Designing a minibinder for an EthD family reductase

The target is an EthD family reductase from Actinomycetota.

Target sequence: MSKEPQTFAKWVVIWNLPPDTDVEAWEEWYWGHHVPLAIKMPGQVKYTVSKVEHVMYGAGYYRIAEQFFPDMDTLLASINSPEGKAVADDAGEFVVDLQLLASVETDVALDN

Starting binder sequence: NESESDSDLTPEERWERLRQRNARRNRRRGGHRPGLIRVIIRAFVYFRRNYGNDPEAYQRYLREVLRRWRQQ

The predicted pose of the binder on its target:
Amino acid sequence: MSKEPQTFAKWVVIWNLPPDTDVEAWEEWYWGHHVPLAIKMPGQVKYTVSKVEHVMYGAGYYRIAEQFFPDMDTLLASINSPEGKAVADDAGEFVVDLQLLASVETDVALDN
Amino acid sequence: NESESDSDLTPEERWERLRQRNARRNRRRGGHRPGLIRVIIRAFVYFRRNYGNDPEAYQRYLREVLRRWRQQ
């Protein structure tokens, strides 16, 4: 009998920096102010942030943030919480080309 | 050394300068409206709660929400 694969809901935010952004100042805000707010969003079980190092093809983005939740209802409650609203408000003037996605993730077992 | 005054600022002062520069570029006249991210999240949660999962209908709804938001 095979195990049931574990699933999660994932909140994905992808963006670029506004034109002429001082990248060092932006990163200082991101790590010093924005990420601490995002950590407070309720119900998340994992939170990763990435910086795009190479655009191999297609539209380029600067960073990807991913927050994982036990299910979609927990995700939606979190982004609609006071903490989620504060994060959304904080990001307002700092990002362009915004993509907001909520996905269902299935953890695929790898051959080890 | 043109950037010395910036390097003397605290991190909060540096990102506040960035916020103000971006706000000047994005300035709107008149009253304050909620930010784009806030409006999209609110629209999605409301639509799903009241109408369920219908991606095509949601996009039509969101388009109208954003049209009104831009006119504020």

All structures and binding effects described here are computed predictions, not laboratory measurements.

Can I order the binder mutations asparagine 22 to alanine and arginine 48 to tyrosine without worrying about losing predicted binding?

Result: Yes, binding is expected to improve, and this candidate becomes the running best. Position 22 gives up target Pro18 and a hydrogen bond to the Glu93 backbone, but now touches Phe94. Position 48 trades a salt bridge with target Asp73 for packing against Met72, keeping Leu76. Added nonpolar contact may explain the gain.

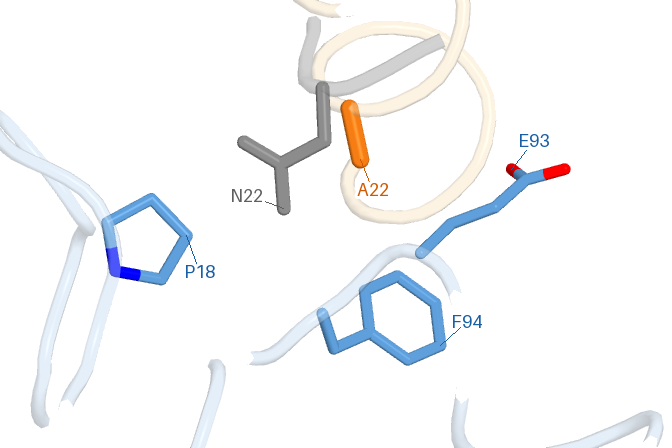
Asparagine 22 to alanine near target Pro18, Glu93 and Phe94, with the old side chain gray, the new one orange and the target blue. Only one of the repeated predictions is pictured each time, with dashes for its possible hydrogen bonds; the text follows the consensus of the predictions, so the two can differ.

Do leucine 18 to glutamate, valine 45 to isoleucine and arginine 49 to glutamine weaken the modelled interaction?

Result: Yes, it is predicted to weaken. Position 18 loses target Phe94, position 45 loses Leu76 and Ile79, position 49 loses its faint contacts, and the binder shifts. A charge probably suits the aromatic Phe94 poorly.

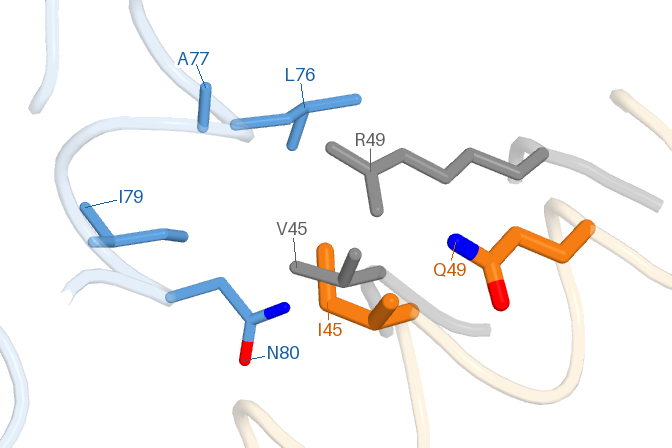
Valine 45 to isoleucine and arginine 49 to glutamine near target Leu76, Ile79 and Asn80.

Is the candidate with alanine 22 to asparagine and isoleucine 37 to methionine expected to bind worse?

Result: No, about equally in the prediction, so the running best stays. Binder Asn22 recovers its backbone hydrogen bond, and Met37 reaches target Val13 and Leu100 as well as Ala88 and Leu98. These additions bring no net gain.

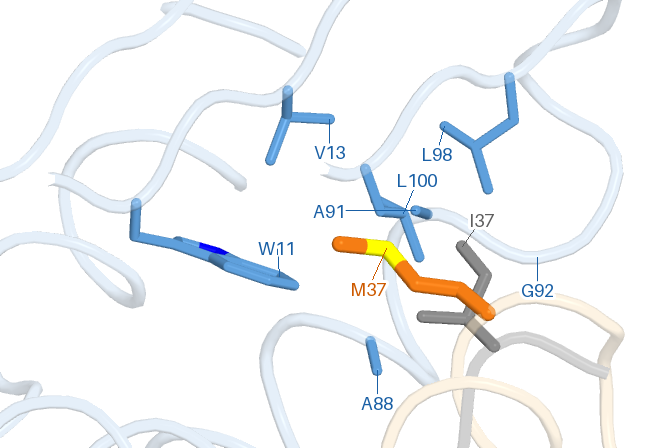
Isoleucine 37 to methionine near target Val13, Ala88, Leu98 and Leu100.

Are arginine 38 to alanine and arginine 49 to methionine worth making?

Result: Probably not; binding is predicted to fall sharply. Alanine cannot keep binder Arg38's salt bridge with target Asp89 or its packing against Lys85. Arg49 only grazed the target, so position 38 is the likelier cause.

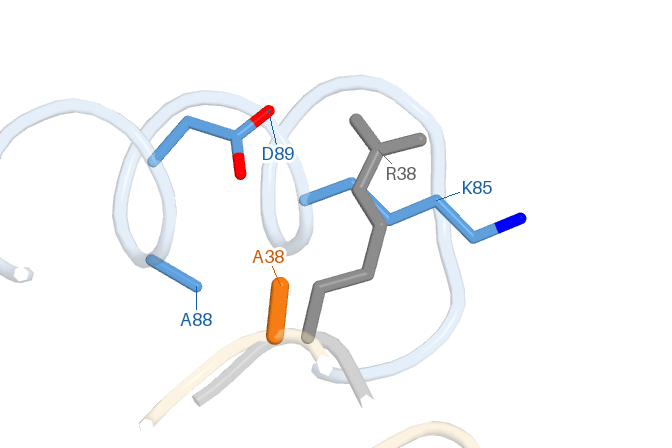
Arginine 38 to alanine near target Lys85, Ala88 and Asp89.

What happens to predicted binding if we go with arginine 25 to methionine and arginine 29 to phenylalanine?

Result: It is roughly unchanged, and neither mutation is kept. Position 25 swaps packing against target Pro18 for a light touch on Pro19, while position 29 loses its slight contact with Pro19. Neither arginine seems essential.

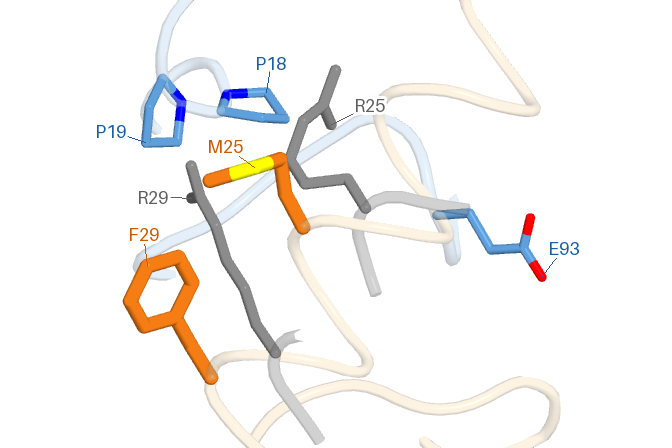
Arginine 25 to methionine and arginine 29 to phenylalanine near target Pro18 and Pro19.

Can I order alanine 23 to lysine with valine 45 to glutamine and expect binding to hold?

Result: No, predicted binding drops. Binder Lys23 rests against target Glu93 without forming a salt bridge. The polar Gln45 keeps Asn80 but loses the hydrophobic Leu76 and Ile79. Either mutation could be responsible.

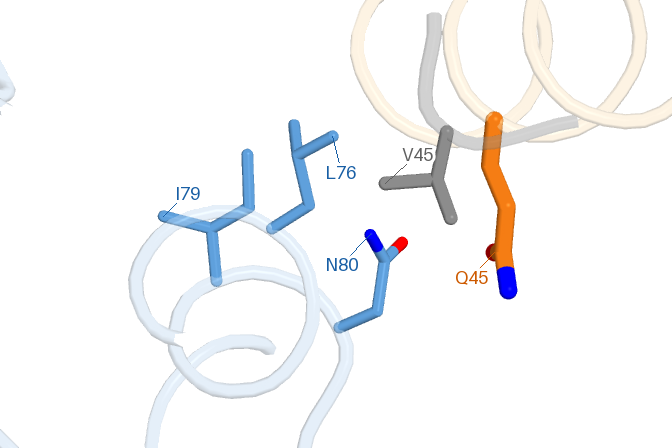
Valine 45 to glutamine near target Leu76, Ile79 and Asn80.

Do tryptophan 15 to isoleucine and tyrosine 48 to phenylalanine weaken the modelled interaction?

Result: Yes, a weaker interaction is predicted. Binder Trp15 lay across target Trp29, Gly32 and His33, whereas isoleucine meets Ala25, Glu28 and Trp29. Binder Phe48 keeps Leu76 but loses Met72. The broad tryptophan ring may cover this helix better.

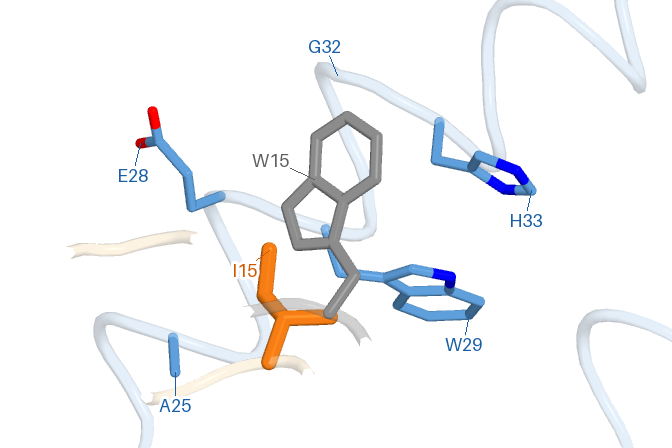
Tryptophan 15 to isoleucine near target Ala25, Trp29 and His33.

Is the candidate with proline 11 to leucine and arginine 25 to tyrosine expected to bind worse?

Result: No, better in the prediction, and it becomes the running best. Binder Tyr25 keeps target Pro18 and adds Pro19 and Val96, plausibly because a flat ring fits these nonpolar loop residues. Leu11 brushes target Glu28, where proline made no lasting contact, and may also contribute.

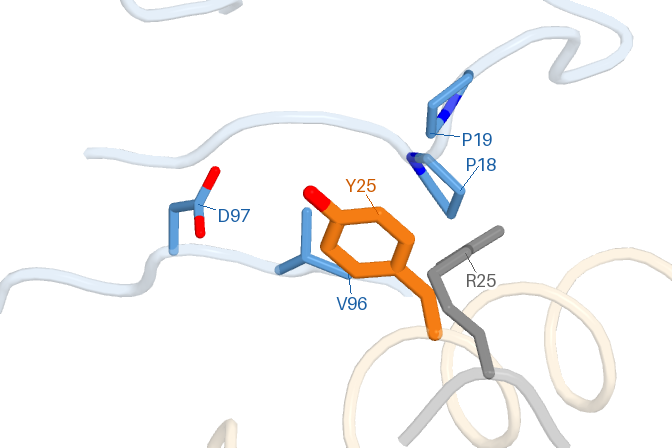
Arginine 25 to tyrosine near target Pro18, Pro19 and Val96, with the old binder overlaid on the new pose.

Are leucine 18 to isoleucine, leucine 36 to glutamate and isoleucine 37 to leucine worth making?

Result: Probably, yes. A gain in binding is predicted, and all are carried forward. Binder Ile18 adds target Thr21 to Asp22, Ala25, Trp26 and Phe94. Position 37 exchanges Leu100 for Gly92, and position 36 stays off the target. Binder Trp15 gains a hydrogen bond to the Ala25 backbone, and Arg14 pairs with target Glu24 in place of Glu28, suggesting that this binder helix sits better.

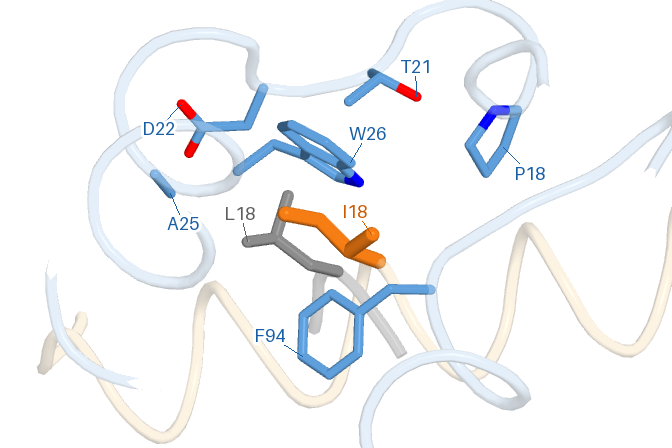
Leucine 18 to isoleucine near target Thr21, Ala25, Trp26 and Phe94.

What happens to predicted binding if we go with leucine 37 to valine and arginine 42 to serine?

Result: It improves, giving a new running best. Binder Val37 keeps target Ala88 and Leu98 but drops Gly92. Ser42 skims target Asn80, as arginine did, and also Lys85, while binder Tyr48 loses Met72. These contacts do not explain the gain.

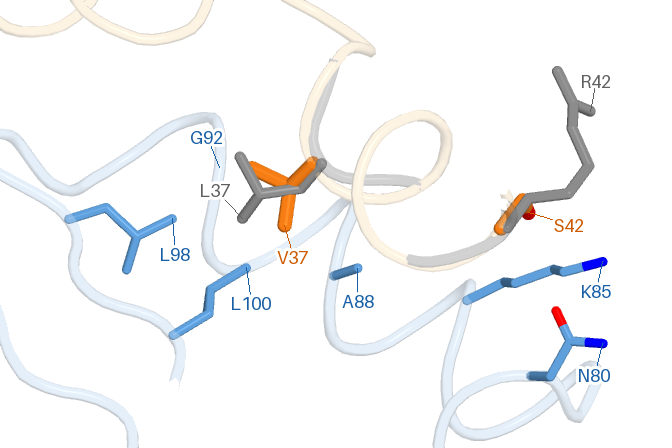
Leucine 37 to valine and arginine 42 to serine near target Asn80, Lys85, Ala88 and Leu98.

Can I order arginine 21 to asparagine with asparagine 26 to aspartate and expect binding to hold?

Result: No, predicted binding drops steeply. Position 21 trades target Pro18 for a hydrogen bond to the Pro19 backbone. Position 26 loses Val96 and its hydrogen bond to the Val95 backbone, and binder His32 loses its bond to Gly92. Aspartate's side chain cannot donate a hydrogen bond as asparagine's does, which may be the trouble.

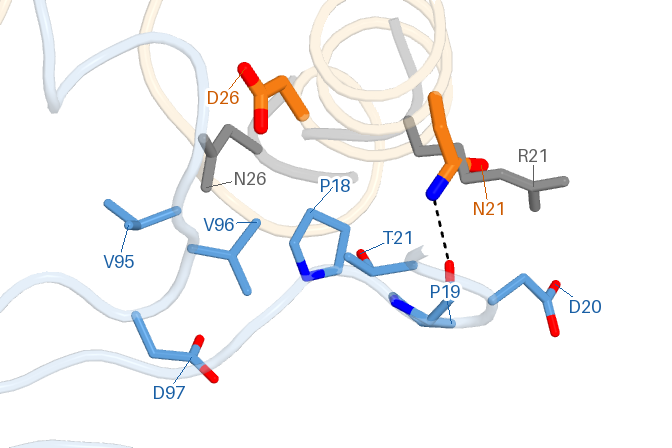
Arginine 21 to asparagine and asparagine 26 to aspartate near target Pro18, Pro19, Val95 and Val96.

Do arginine 14 to lysine, isoleucine 41 to serine and phenylalanine 44 to tyrosine weaken the modelled interaction?

Result: Yes, the prediction is far weaker, and too uncertain in placement to show new contacts. Previously, binder Arg14 formed salt bridges with target Asp22 and Glu24, Ile41 met Trp11 and Ile79, and Phe44 met Leu76. A small, polar serine may leave that hydrophobic patch uncovered, but the cause is unresolved.

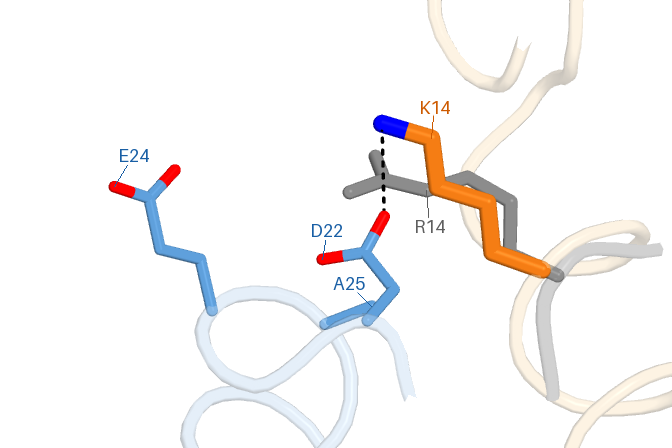
Arginine 14 to lysine near target Asp22, Glu24 and Ala25.

Is the candidate with isoleucine 18 to leucine, valine 37 to isoleucine and arginine 38 to valine expected to bind worse?

Result: Yes, worse in the prediction. Binder Leu18 loses target Thr21 and Asp22, while Ile37 adds Gly92. Val38 still touches Lys85 and Asp89 but cannot form a salt bridge. The Arg14 bridge to target Glu24 and the Trp15 hydrogen bond also disappear, so the cost may be shared.

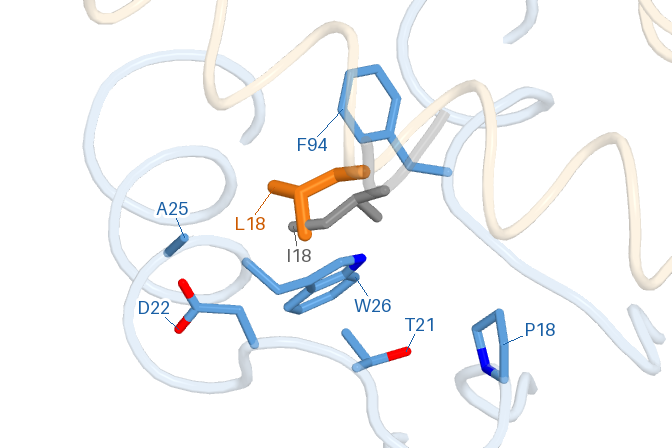
Isoleucine 18 to leucine near target Thr21, Asp22, Trp26 and Phe94.

Are leucine 11 to tyrosine and alanine 22 to proline worth making?

Result: Probably not; a large fall in binding is predicted. Position 11 moves from target Ala25 toward Gly32, and position 22 loses Phe94. The binder shifts, and its Arg14 leaves target Asp22 and Glu24 for Glu28. Proline may distort the binder helix, since it cannot donate a backbone hydrogen bond.

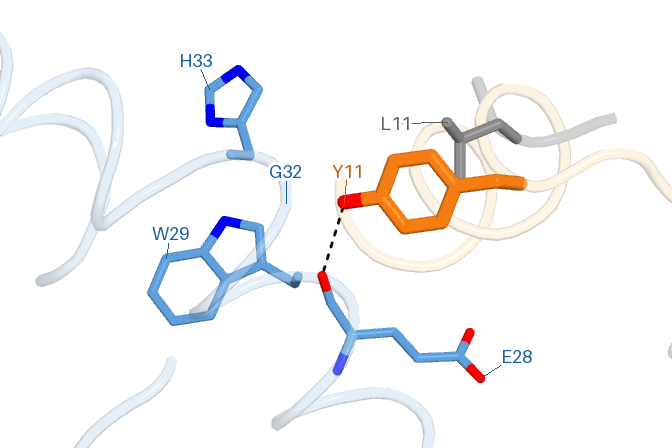
Leucine 11 to tyrosine near target Glu28 and Gly32, with the old binder overlaid on the new pose.

What happens to predicted binding if we go with arginine 14 to phenylalanine and isoleucine 18 to proline?

Result: It gets weaker. Binder Phe14 keeps target Ala25 but has no charge to pair with Asp22 and Glu24. Binder Pro18 abandons the patch around target Trp26 and only grazes Glu93 and Phe94. Both losses plausibly matter.

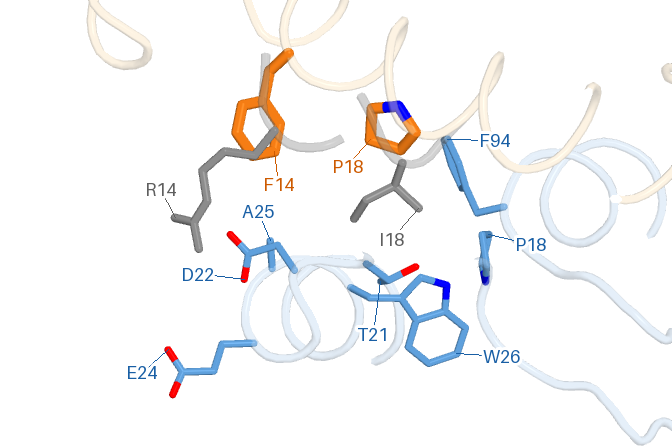
Arginine 14 to phenylalanine and isoleucine 18 to proline near target Asp22, Glu24, Trp26 and Phe94.

Can I order tryptophan 15 to alanine with histidine 32 to alanine and expect binding to hold?

Result: No, binding is expected to drop. Position 15 keeps target Phe94 but loses Trp29 and Ala25, including the backbone hydrogen bond. Position 32 loses its hydrogen bond to Gly92 and its packing against Val95 and Leu98. Alanine seems too small to replace these rings.

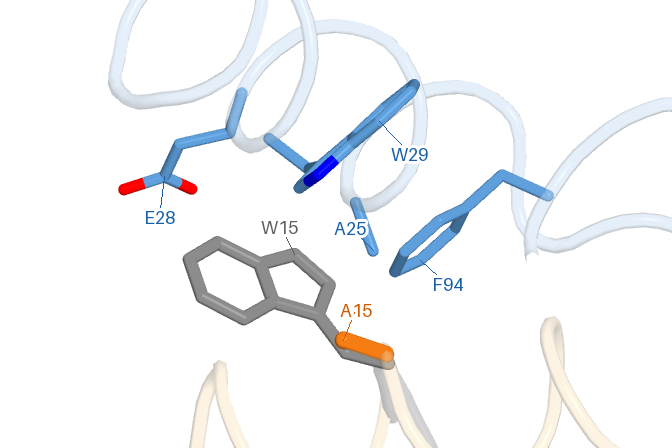
Tryptophan 15 to alanine near target Ala25, Trp29 and Phe94.

Do arginine 21 to lysine and valine 45 to asparagine weaken the modelled interaction?

Result: No, it is predicted to be essentially unaffected, and the running best stays. Binder Lys21 keeps target Pro18 and adds a hydrogen bond to the Asp20 backbone. Asn45 loses Leu76 and Ile79, as isoleucine and glutamine did, so either those contacts are dispensable or the lysine compensates.

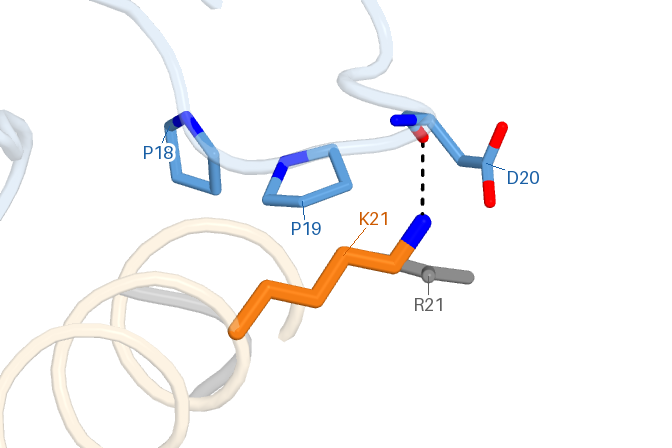
Arginine 21 to lysine near target Pro18, Pro19 and Asp20.

Is the candidate with arginine 14 to aspartate and arginine 19 to lysine expected to bind worse?

Result: Yes, much worse in the prediction. Binder Asp14 loses contact, probably repelled by target Asp22 and Glu24. Lys19 keeps target Phe94 but loses the salt bridge with Glu93 despite retaining a positive charge, and the binder shifts.

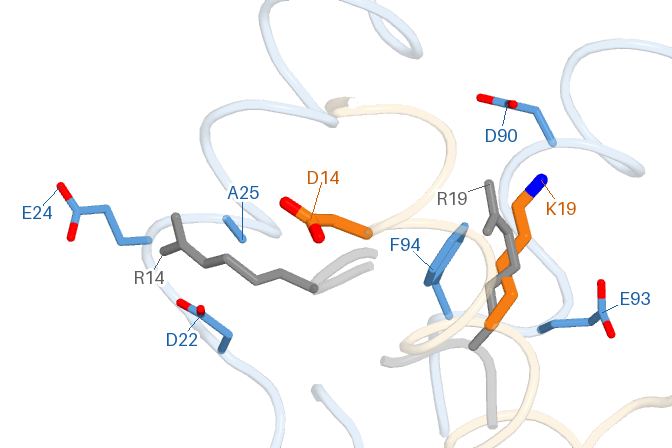
Arginine 14 to aspartate and arginine 19 to lysine near target Asp22, Glu24, Glu93 and Phe94.

Are arginine 21 to methionine, alanine 22 to isoleucine and arginine 49 to lysine worth making?

Result: Not for binding; little change is expected, and none is kept. Binder Met21 adds target Thr21, which Ile18 loses. Ile22 extends beyond Phe94 to Pro18, Glu93, Val95 and Val96, while Lys49 drifts off the target. The wider packing yields no net benefit.

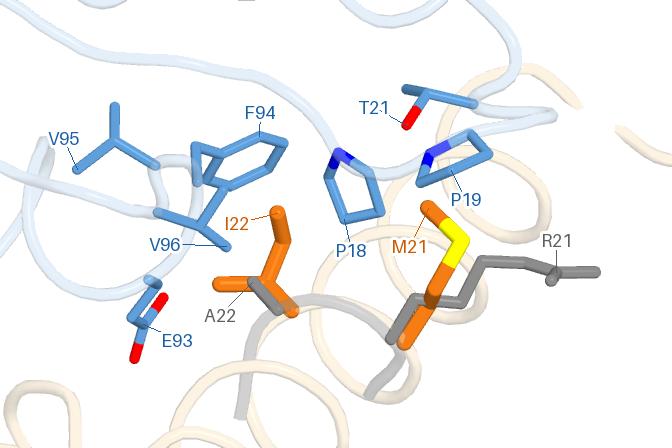
Arginine 21 to methionine and alanine 22 to isoleucine near target Pro18, Thr21, Phe94 and Val96.

The best design overall is the candidate that introduced Val37 and Ser42. It also carries Leu11, Ile18, Ala22, Tyr25, Glu36 and Tyr48, and is predicted to bind far better than the start, with a confidently modelled interface.

Final binder sequence: NESESDSDLTLEERWERIRQRAARYNRRRGGHRPGEVRVIISAFVYFYRNYGNDPEAYQRYLREVLRRWRQQ

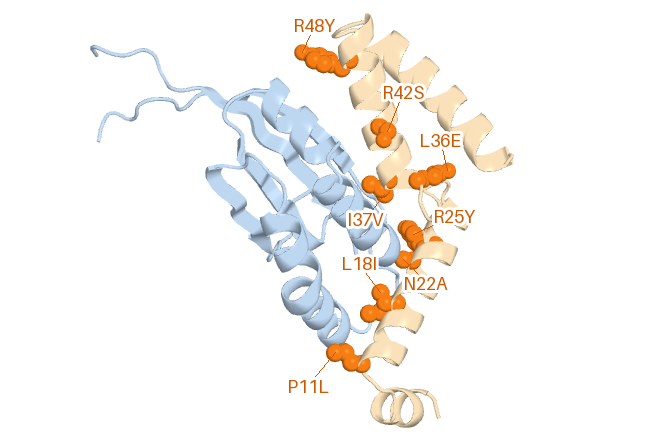
The final complex, with the target pale blue, the binder pale orange and side chains that differ from the start as orange spheres.

Because every candidate combines mutations, what this target wants from each position is an inference. The predictions favor arginine at binder positions 14, 19 and 38, paired respectively with target Asp22 and Glu24, with Glu93, and with Asp89. They favor tryptophan at 15 against target Trp29, isoleucine at 18 against Trp26 and Phe94, and tyrosine at 25 against Pro19 and Val96. Binder Asn26 and His32 supply hydrogen bonds to the target backbone at Val95 and Gly92.

Along the binder's last helix, the predictions favor hydrophobic side chains: Val37 against target Ala88 and Leu98, Ile41 against Trp11 and Ile79, and Phe44 and Tyr48 against Leu76. Binder positions 21, 22, 29, 45 and 49 appear more tolerant. The predictions argue against acidic residues at 14, 18 or 26, proline at 18 or 22, and small replacements at 15, 32, 38 or 41.